The target was a BrnT family toxin from a Candidatus Aminicenantes bacterium, possibly a single domain of the full protein.

Target sequence: MKKVRFEWNKRKDLANFRNHGVAFDEAKTVFYDENAIEFYDEDHSLKEVRFLMIGLSSKLRILLVSYTVMEGKDEDIIRIISCRKATKNEQKIYFERLI

Its site comprised strand residues Leu56, Leu60, Arg61, Ile62 and Lys85, a helical stretch including Lys88, Gln91, Lys92, Phe95, Glu96 and Leu98, and loop residues such as Lys59 and Ile99. The binder was an 80-residue helical miniprotein.

Starting binder sequence: MKILKKLKKFLKKYKQFGGHPKLYAIFLSFVEKIAKRVEEVEKEKEEKGDEEAEEELEDLLDAAENFFEVLEKKLKKLKQ

Backbone model:
């Protein structure tokens, strides 16, 4: 299995925390949730391939994380673009698949 | 605190859903994680401040309530 590394723009991280109350350090913990659900983001994949992940963070809240992946030989790099708390309906999608 | 009271109420209600031990075990595991995190947030409150701690507690409660709604819906379908 390839190693995974996370990166992001620090200015975007600070803005995301101010606007949504979620830091990218928390958002990355969603990627360790074995029950997280990954989606292809068709609406934002016009210039680059973007994905969405719904999952449980280290703070035990359901987040929606927007990201891209740069595949390499020895590692994949996940670039976090934005994140927010999942809506009630998105949380229900997560929990419905968990049971 | 009110969140711990609500979690205990959820546990009591679902302990009586016999016949679905795997679903109950999943719910119980999640509620126990929530209860532990609530205790941690209460201790962190003295260091980081009341407003941030209250937001985290509300998010924990919302997650538990949303899981409860999903579980209740599934259990009703299984009884049909």
């Amino acid at each position: 299995m390839k190693k995974v590394r996370f990166e992001w723009n620090k200015r975007k991280d600070l803005a995301n925390f101010r606007n949504h109350g979620v830091a990218f350090d928390e958002a990355k913990t969603v990627f360790y949730d074995e029950n997280a659900i990954e989606f292809y983001d068709e609406d934002h994949s016009l210039k680059e391939v973007r994905f969405l992940m719904i999952g449980l963070s280290s703070k035990l809240r359901i987040l929606l994380v927007s990201y891209t992946v740069m595949e390499g030989k020895d590692e994949d790099i996940i670039r976090i673009i934005s994140c927010r708390k999942a809506t009630k309906n998105e949380q229900k999608i997560y929990f419905e698949r968990l049971i | 605190m009110k969140i711990l009271k609500k979690l205990k109420k959820f546990l009591k209600k679902y302990k009586q859903f016999g016949g679905h031990p795997k679903l109950y075990a999943i719910f119980l595991s999640f509620v126990e994680k929530i209860a532990k995190r609530v205790e941690e947030v209460e201790k962190e409150k003295e260091e980081k401040g009341d407003e941030e701690a209250e937001e985290e507690l509300e998010d924990l409660l919302d997650a538990a309530e949303n899981f409860f709604e999903v579980l209740e819906k599934k259990l009703k379908k299984l009884k049909q």

All structures and binding effects came from computation, not from measurement. Each trial mutated the best design so far, termed the reference, and was compared with it.

## Trial 1: N66F

Following N66F, the binder was predicted to bind far more weakly. Asn66, on binder helix 3, had hydrogen-bonded to target Gln91 and rested against Gln91 and Phe95. The mutant could not be placed on the target with confidence, so its contacts were unknown. A phenyl ring may have been too bulky here. The starting design remained the reference.

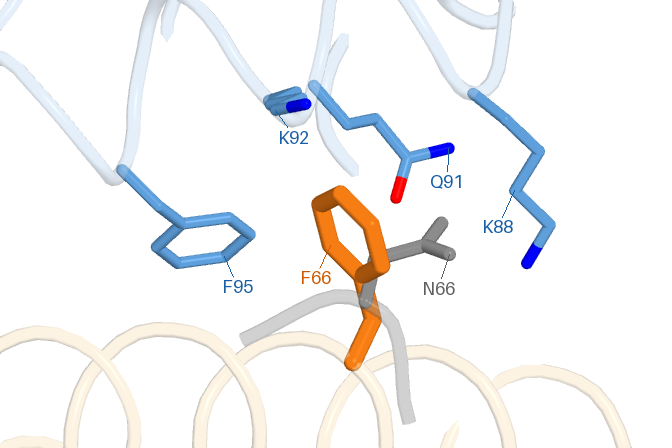
N66F beside target Lys88, Gln91, Lys92 and Phe95, with the old side chain in gray, the new one in orange and target residues in blue. Only one of the repeated predictions is pictured each time, with dashes for its possible hydrogen bonds; the text counts only contacts that most of the models share.

## Trial 2: K33H

K33H likely made the binder much looser than the reference and was discarded. Lys33, on binder helix 2, had only grazed target Leu60, and the histidine variant gave no reliable bound structure. So marginal an original contact did not explain so large an effect.

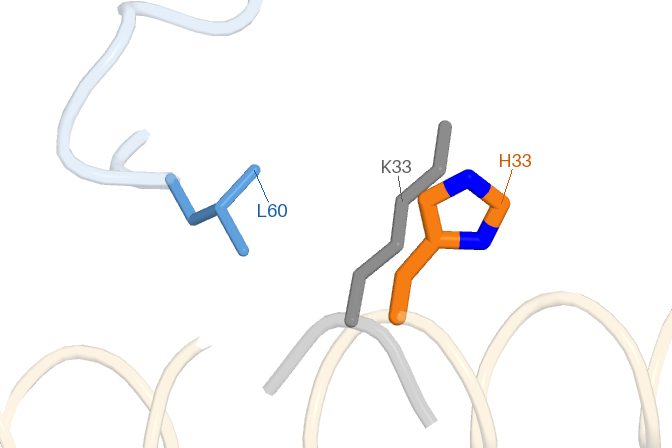
K33H and target Leu60.

## Trial 3: I34V+D59E

I34V+D59E weakened predicted binding and was not kept. On binder helix 2, Val34 packed against target Leu60, which Ile34 had scarcely reached. On helix 3, Glu59 retained the salt bridges of Asp59 to target Arg61 and Lys85 but no longer packed against them, and binder Glu55 lost its bridge to Lys85. The longer acid may have fitted this charged cluster less well, although the mutations were not separated.

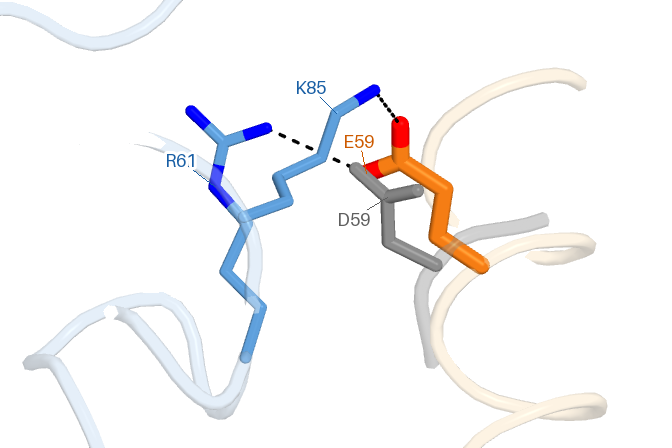
D59E with target Arg61 and Lys85.

## Trial 4: A63L

For A63L, the computed effect on binding was favorable. Ala63, on binder helix 3, had made only glancing contact with target Leu60, Gln91 and Phe95. Leucine packed against target Leu56, Leu60, Ile62 and Phe95, apparently filling a hydrophobic recess that a methyl group had left largely empty. This design became the reference.

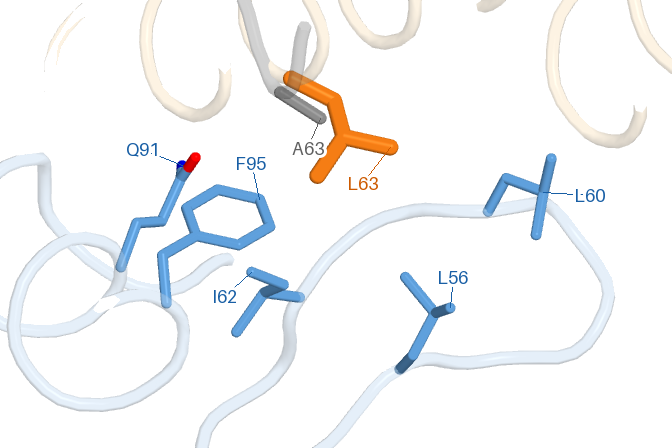
A63L among target Leu56, Leu60, Ile62, Gln91 and Phe95.

## Trial 5: K33R+N66T

In silico, K33R+N66T raised affinity for the target. Binder Arg33 lay against target Leu60, which lysine had barely reached. Binder Thr66 gave up the asparagine's hydrogen bond to target Gln91 and its contact with Lys88, packing instead on Gln91, Lys92 and Phe95. Its compact, partly nonpolar side chain plausibly suited that surface, but neither mutation could be credited alone. Both joined A63L in the new reference.

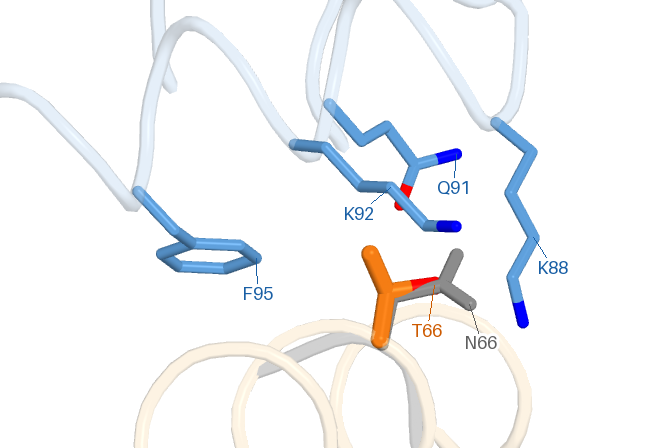
N66T with target Lys88, Gln91, Lys92 and Phe95.

## Trial 6: L63Q

With L63Q, modelled binding worsened, and leucine was retained. Binder Gln63 hydrogen-bonded to the backbone of target Leu60 and Ile62 and packed on Arg61, Ile62 and Gln91, but lost the leucine's packing on Leu56, Leu60 and Phe95. The new hydrogen bonds apparently did not repay the cost of putting an amide in a hydrophobic recess.

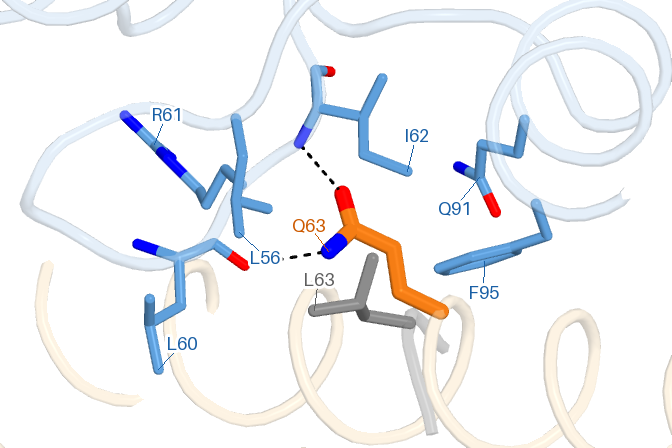
L63Q among target Leu56, Leu60, Arg61, Ile62, Gln91 and Phe95.

## Trial 7: L4F+K74R

Following L4F+K74R, the binder was predicted to bind about as strongly as before. Position 4, on binder helix 1, made no persistent target contact as either residue. On helix 3, Arg74 reproduced both the packing of Lys74 on target Ile99 and its hydrogen bond to that residue's backbone, consistent with a conservative exchange. The reference was unchanged.

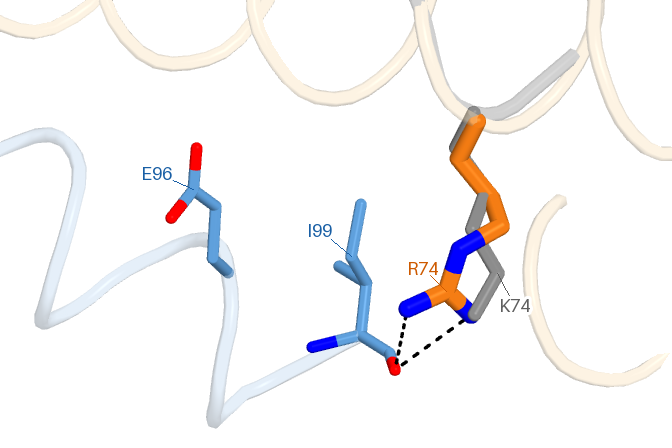
K74R near target Glu96 and Ile99.

## Trial 8: R33L+R37Q

R33L+R37Q likely made the binder looser than the reference and was set aside. On binder helix 2, Leu33 only brushed target Leu60, where arginine had packed. Gln37 kept contact with Leu60 but, unlike Arg37, did not reach target Lys59. Binder Glu52 also lost its salt bridge to Lys59. The long arginine side chains may have covered this edge of the site better.

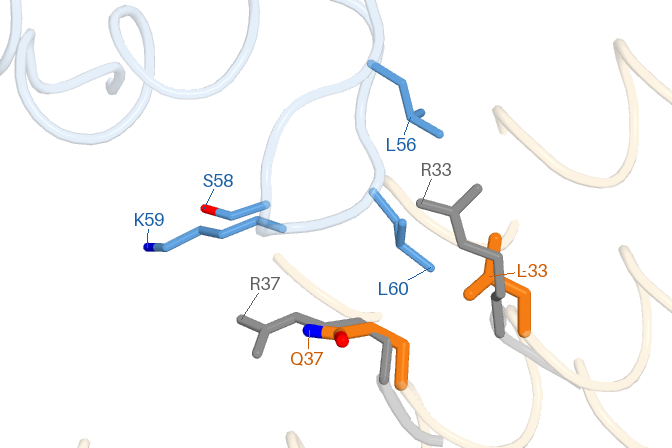
R33L and R37Q with target Leu56, Ser58, Lys59 and Leu60.

## Trial 9: I26M+D59E

I26M+D59E weakened computed binding and was not adopted. Met26, on binder helix 2, packed against target Leu98 and Ile99, improving on the faint contact of isoleucine. As in trial 3, binder Glu59 kept its salt bridges to target Arg61 and Lys85 but lost its packing, and the bridge from binder Glu55 to Lys85 disappeared. The recurrence pointed to D59E as the liability, without isolating it.

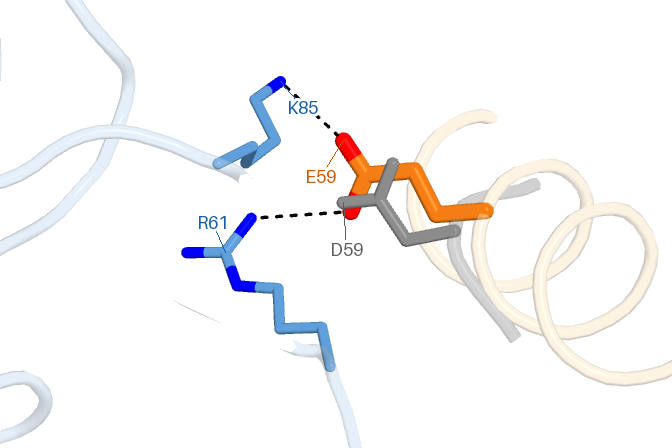
D59E beside target Arg61 and Lys85.

## Trial 10: T66F

The predicted effect of T66F was strongly unfavorable, and threonine stayed. Binder Phe66 touched the same target residues as Thr66, namely Gln91, Lys92 and Phe95. Farther along helix 3, however, binder Glu52 and Glu55 lost their salt bridges to target Lys59 and Lys85, respectively. Together with trial 1, this suggested that a large ring here disturbed the seating of the helix.

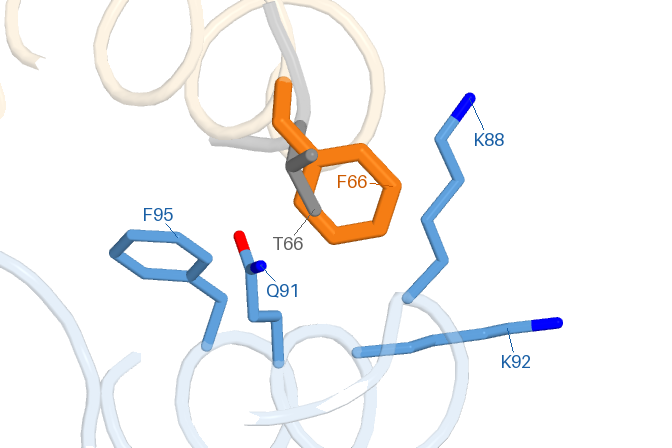
T66F with target Lys88, Gln91, Lys92 and Phe95.

## Trial 11: K22R

In silico, K22R left affinity essentially unaltered and was not carried forward. Neither lysine nor arginine at this position on binder helix 2 engaged the target consistently, and the charge was conserved. Binder Leu71 lost contact with target Ile99, as it also had in trial 7, at no evident cost.

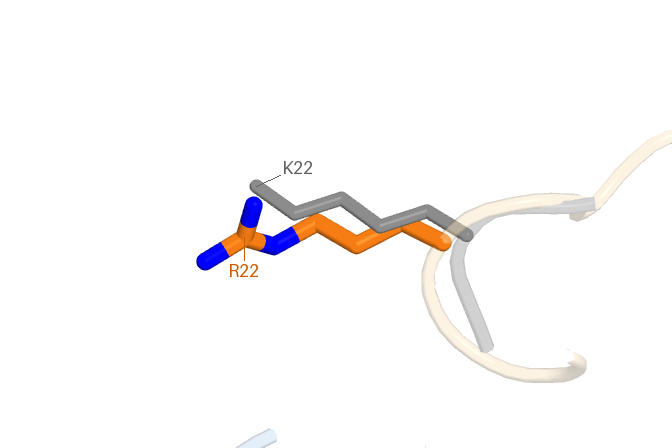
K22R, with no target residue close enough to be drawn.

## Trial 12: E52D+T66Q

With E52D+T66Q, modelled binding worsened, so the reference stood. On binder helix 3, the shorter Asp52 failed to maintain the glutamate's salt bridge to target Lys59. Binder Gln66 still packed on target Gln91 and Phe95 but exchanged Lys92 for Lys88, while binder Glu69 lost its bridge to Lys88. Either the shortened acid or the longer residue at 66 could have been responsible.

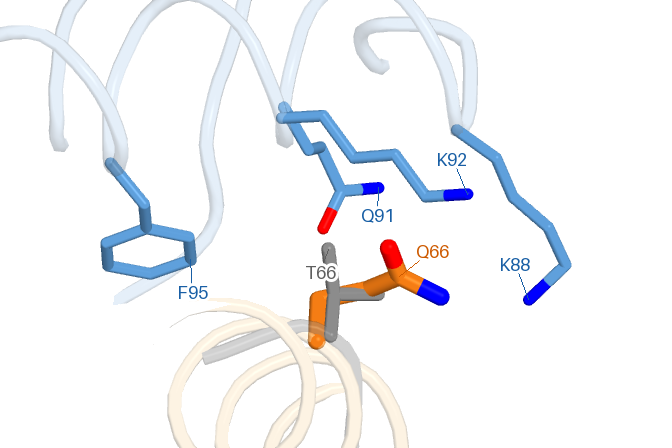
T66Q with target Lys88, Gln91, Lys92 and Phe95.

## Trial 13: E56T+L71H

Following E56T+L71H, the binder was expected to bind more weakly, and neither mutation was kept. On binder helix 3, Glu56 had packed against target Lys59 and paired with its charge, whereas the short, neutral Thr56 made no steady contact. Binder His71 traded the leucine's contact with target Ile99 for packing on Phe95 and a hydrogen bond to its backbone. Binder Arg37 and Glu52 also released Lys59, making disengagement of that loop a plausible cause.

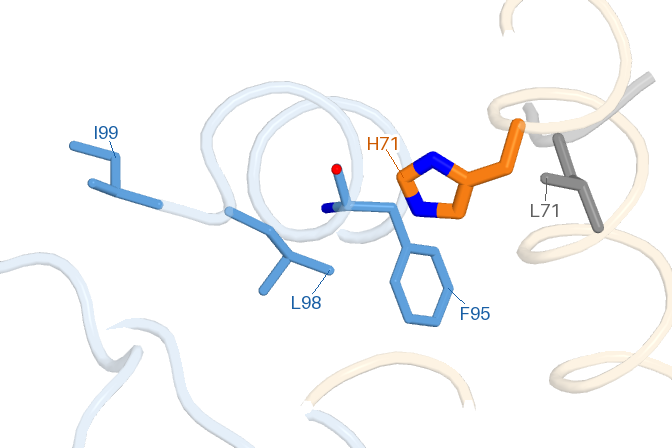
L71H near target Phe95, Leu98 and Ile99.

## Trial 14: F67H

F67H likely made the binder looser than the reference, so phenylalanine was retained. Both rings, at this position on binder helix 3, packed against target Phe95, but the smaller, more polar imidazole was presumably a poorer partner for it. Binder Arg37 and Glu52 also lost their distant contacts with target Lys59.

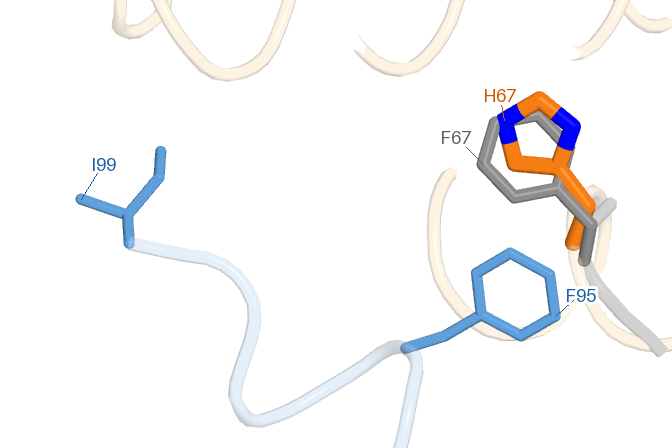
F67H with target Phe95 and Ile99.

## Trial 15: K22R+K73E

K22R+K73E had no appreciable effect on predicted binding and was not adopted. This time binder Arg22 hydrogen-bonded to the backbone of target Leu98 and Ile99, while binder Lys74 lost its hydrogen bond to Ile99. On helix 3, Lys73 had made no lasting contact, and Glu73 brought a like charge near target Glu96. These gains and losses may have cancelled, or each may have mattered little.

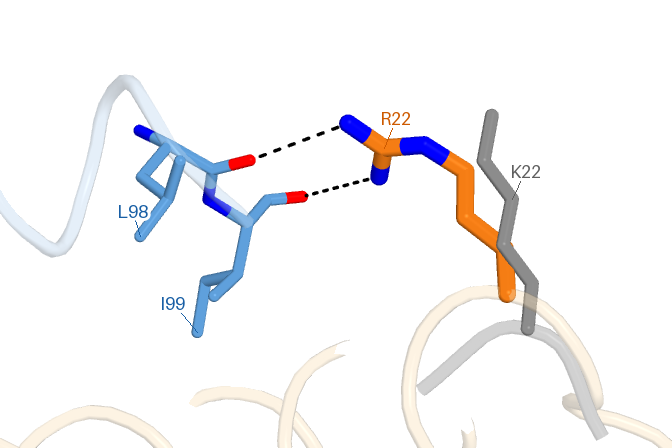
K22R near target Leu98 and Ile99.

## Trial 16: L60F+K74H

For L60F+K74H, the computed effect was strongly unfavorable, and the pair was discarded. On binder helix 3, Phe60 packed against target Leu60, as the binder's leucine had. Binder His74 still touched target Ile99 but lost the backbone hydrogen bond. Binder Arg37 and Glu52 also lost contact with target Lys59. The ring at 60 may have crowded that region, though a contribution from K74H could not be excluded.

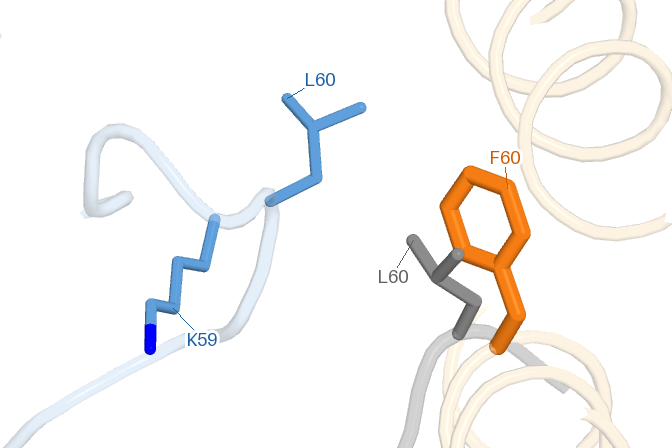
L60F with target Lys59 and Leu60.

## Trial 17: L60W

In silico, L60W sharply lowered affinity and was not kept. Binder Trp60 preserved the packing on target Leu60 and added a hydrogen bond to the backbone of target Lys59, yet binder Arg37 and Glu52 again lost hold of that lysine. As a single mutation, it supported the inference that aromatic bulk fitted this position poorly.

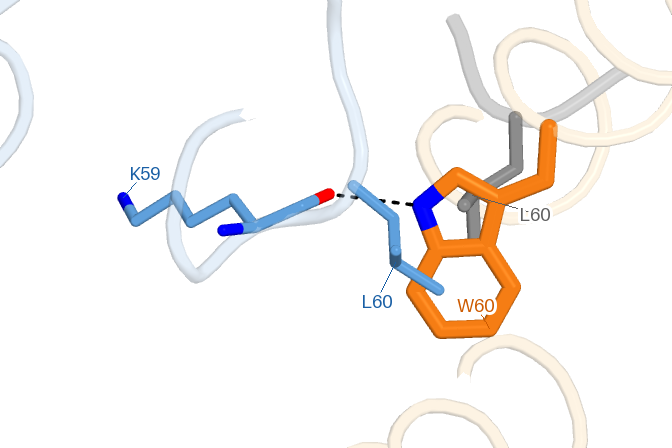
L60W with target Lys59 and Leu60.

## Trial 18: L63Q+L71Q

With L63Q+L71Q, modelled binding worsened greatly, and the reference was retained. Binder Gln63 again hydrogen-bonded to the backbone of target Leu60 and Ile62, keeping contact with Phe95 but losing the packing on Leu56 and Leu60. Binder Gln71 left target Ile99 and only grazed Phe95. Binder Glu52 and Glu56 both lost their salt bridges to target Lys59. The drop exceeded that of L63Q alone, suggesting that a polar residue at 71 added to the penalty.

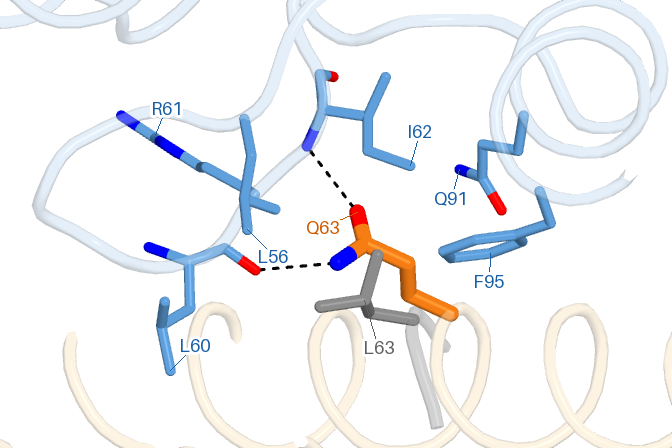
L63Q with target Leu56, Leu60, Arg61, Ile62, Gln91 and Phe95.

## Final design and requirements of the site

The best design was that of trial 5, carrying K33R+A63L+N66T. It had a confidently modelled interface and was predicted to bind far better than the starting design.

Final binder sequence: MKILKKLKKFLKKYKQFGGHPKLYAIFLSFVERIAKRVEEVEKEKEEKGDEEAEEELEDLLDLAETFFEVLEKKLKKLKQ

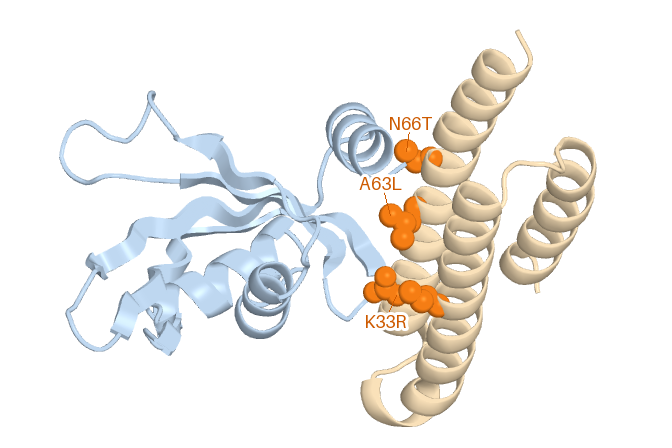
The final complex, with the target in pale blue, the binder in pale orange and side chains differing from the start as orange spheres.

The predictions favored a hydrophobic center carried mainly by binder helix 3. Leu63, the only mutation shown to help on its own, packed among target Leu56, Leu60, Ile62 and Phe95. Around it, the preferred binder residues were leucine at 60 against target Leu60, compact threonine at 66, and phenylalanine at 67 against Phe95. Binder Phe30, Val70 and Leu71 extended the nonpolar surface across target Phe95 and Ile99.

At the basic rim, the favored design presented acids of suitable length: binder Glu52 and Glu56 toward target Lys59, Glu55 toward Lys85, Asp59 toward Arg61 and Lys85, and Glu69 toward Lys88 and Lys92. Binder Arg33 and Arg37 covered target Leu60, and either lysine or arginine served at binder position 74 beside Ile99.

The predictions disfavored aromatic bulk at binder positions 60 and 66, histidine at 33 or 67, and glutamine at 63. Less certainly, because they were tested only in pairs, they also disfavored glutamate at 59, polar residues at 71, and shorter side chains at 37, 52 and 56. New backbone hydrogen bonds did not rescue designs that lost hydrophobic packing or surrounding salt bridges.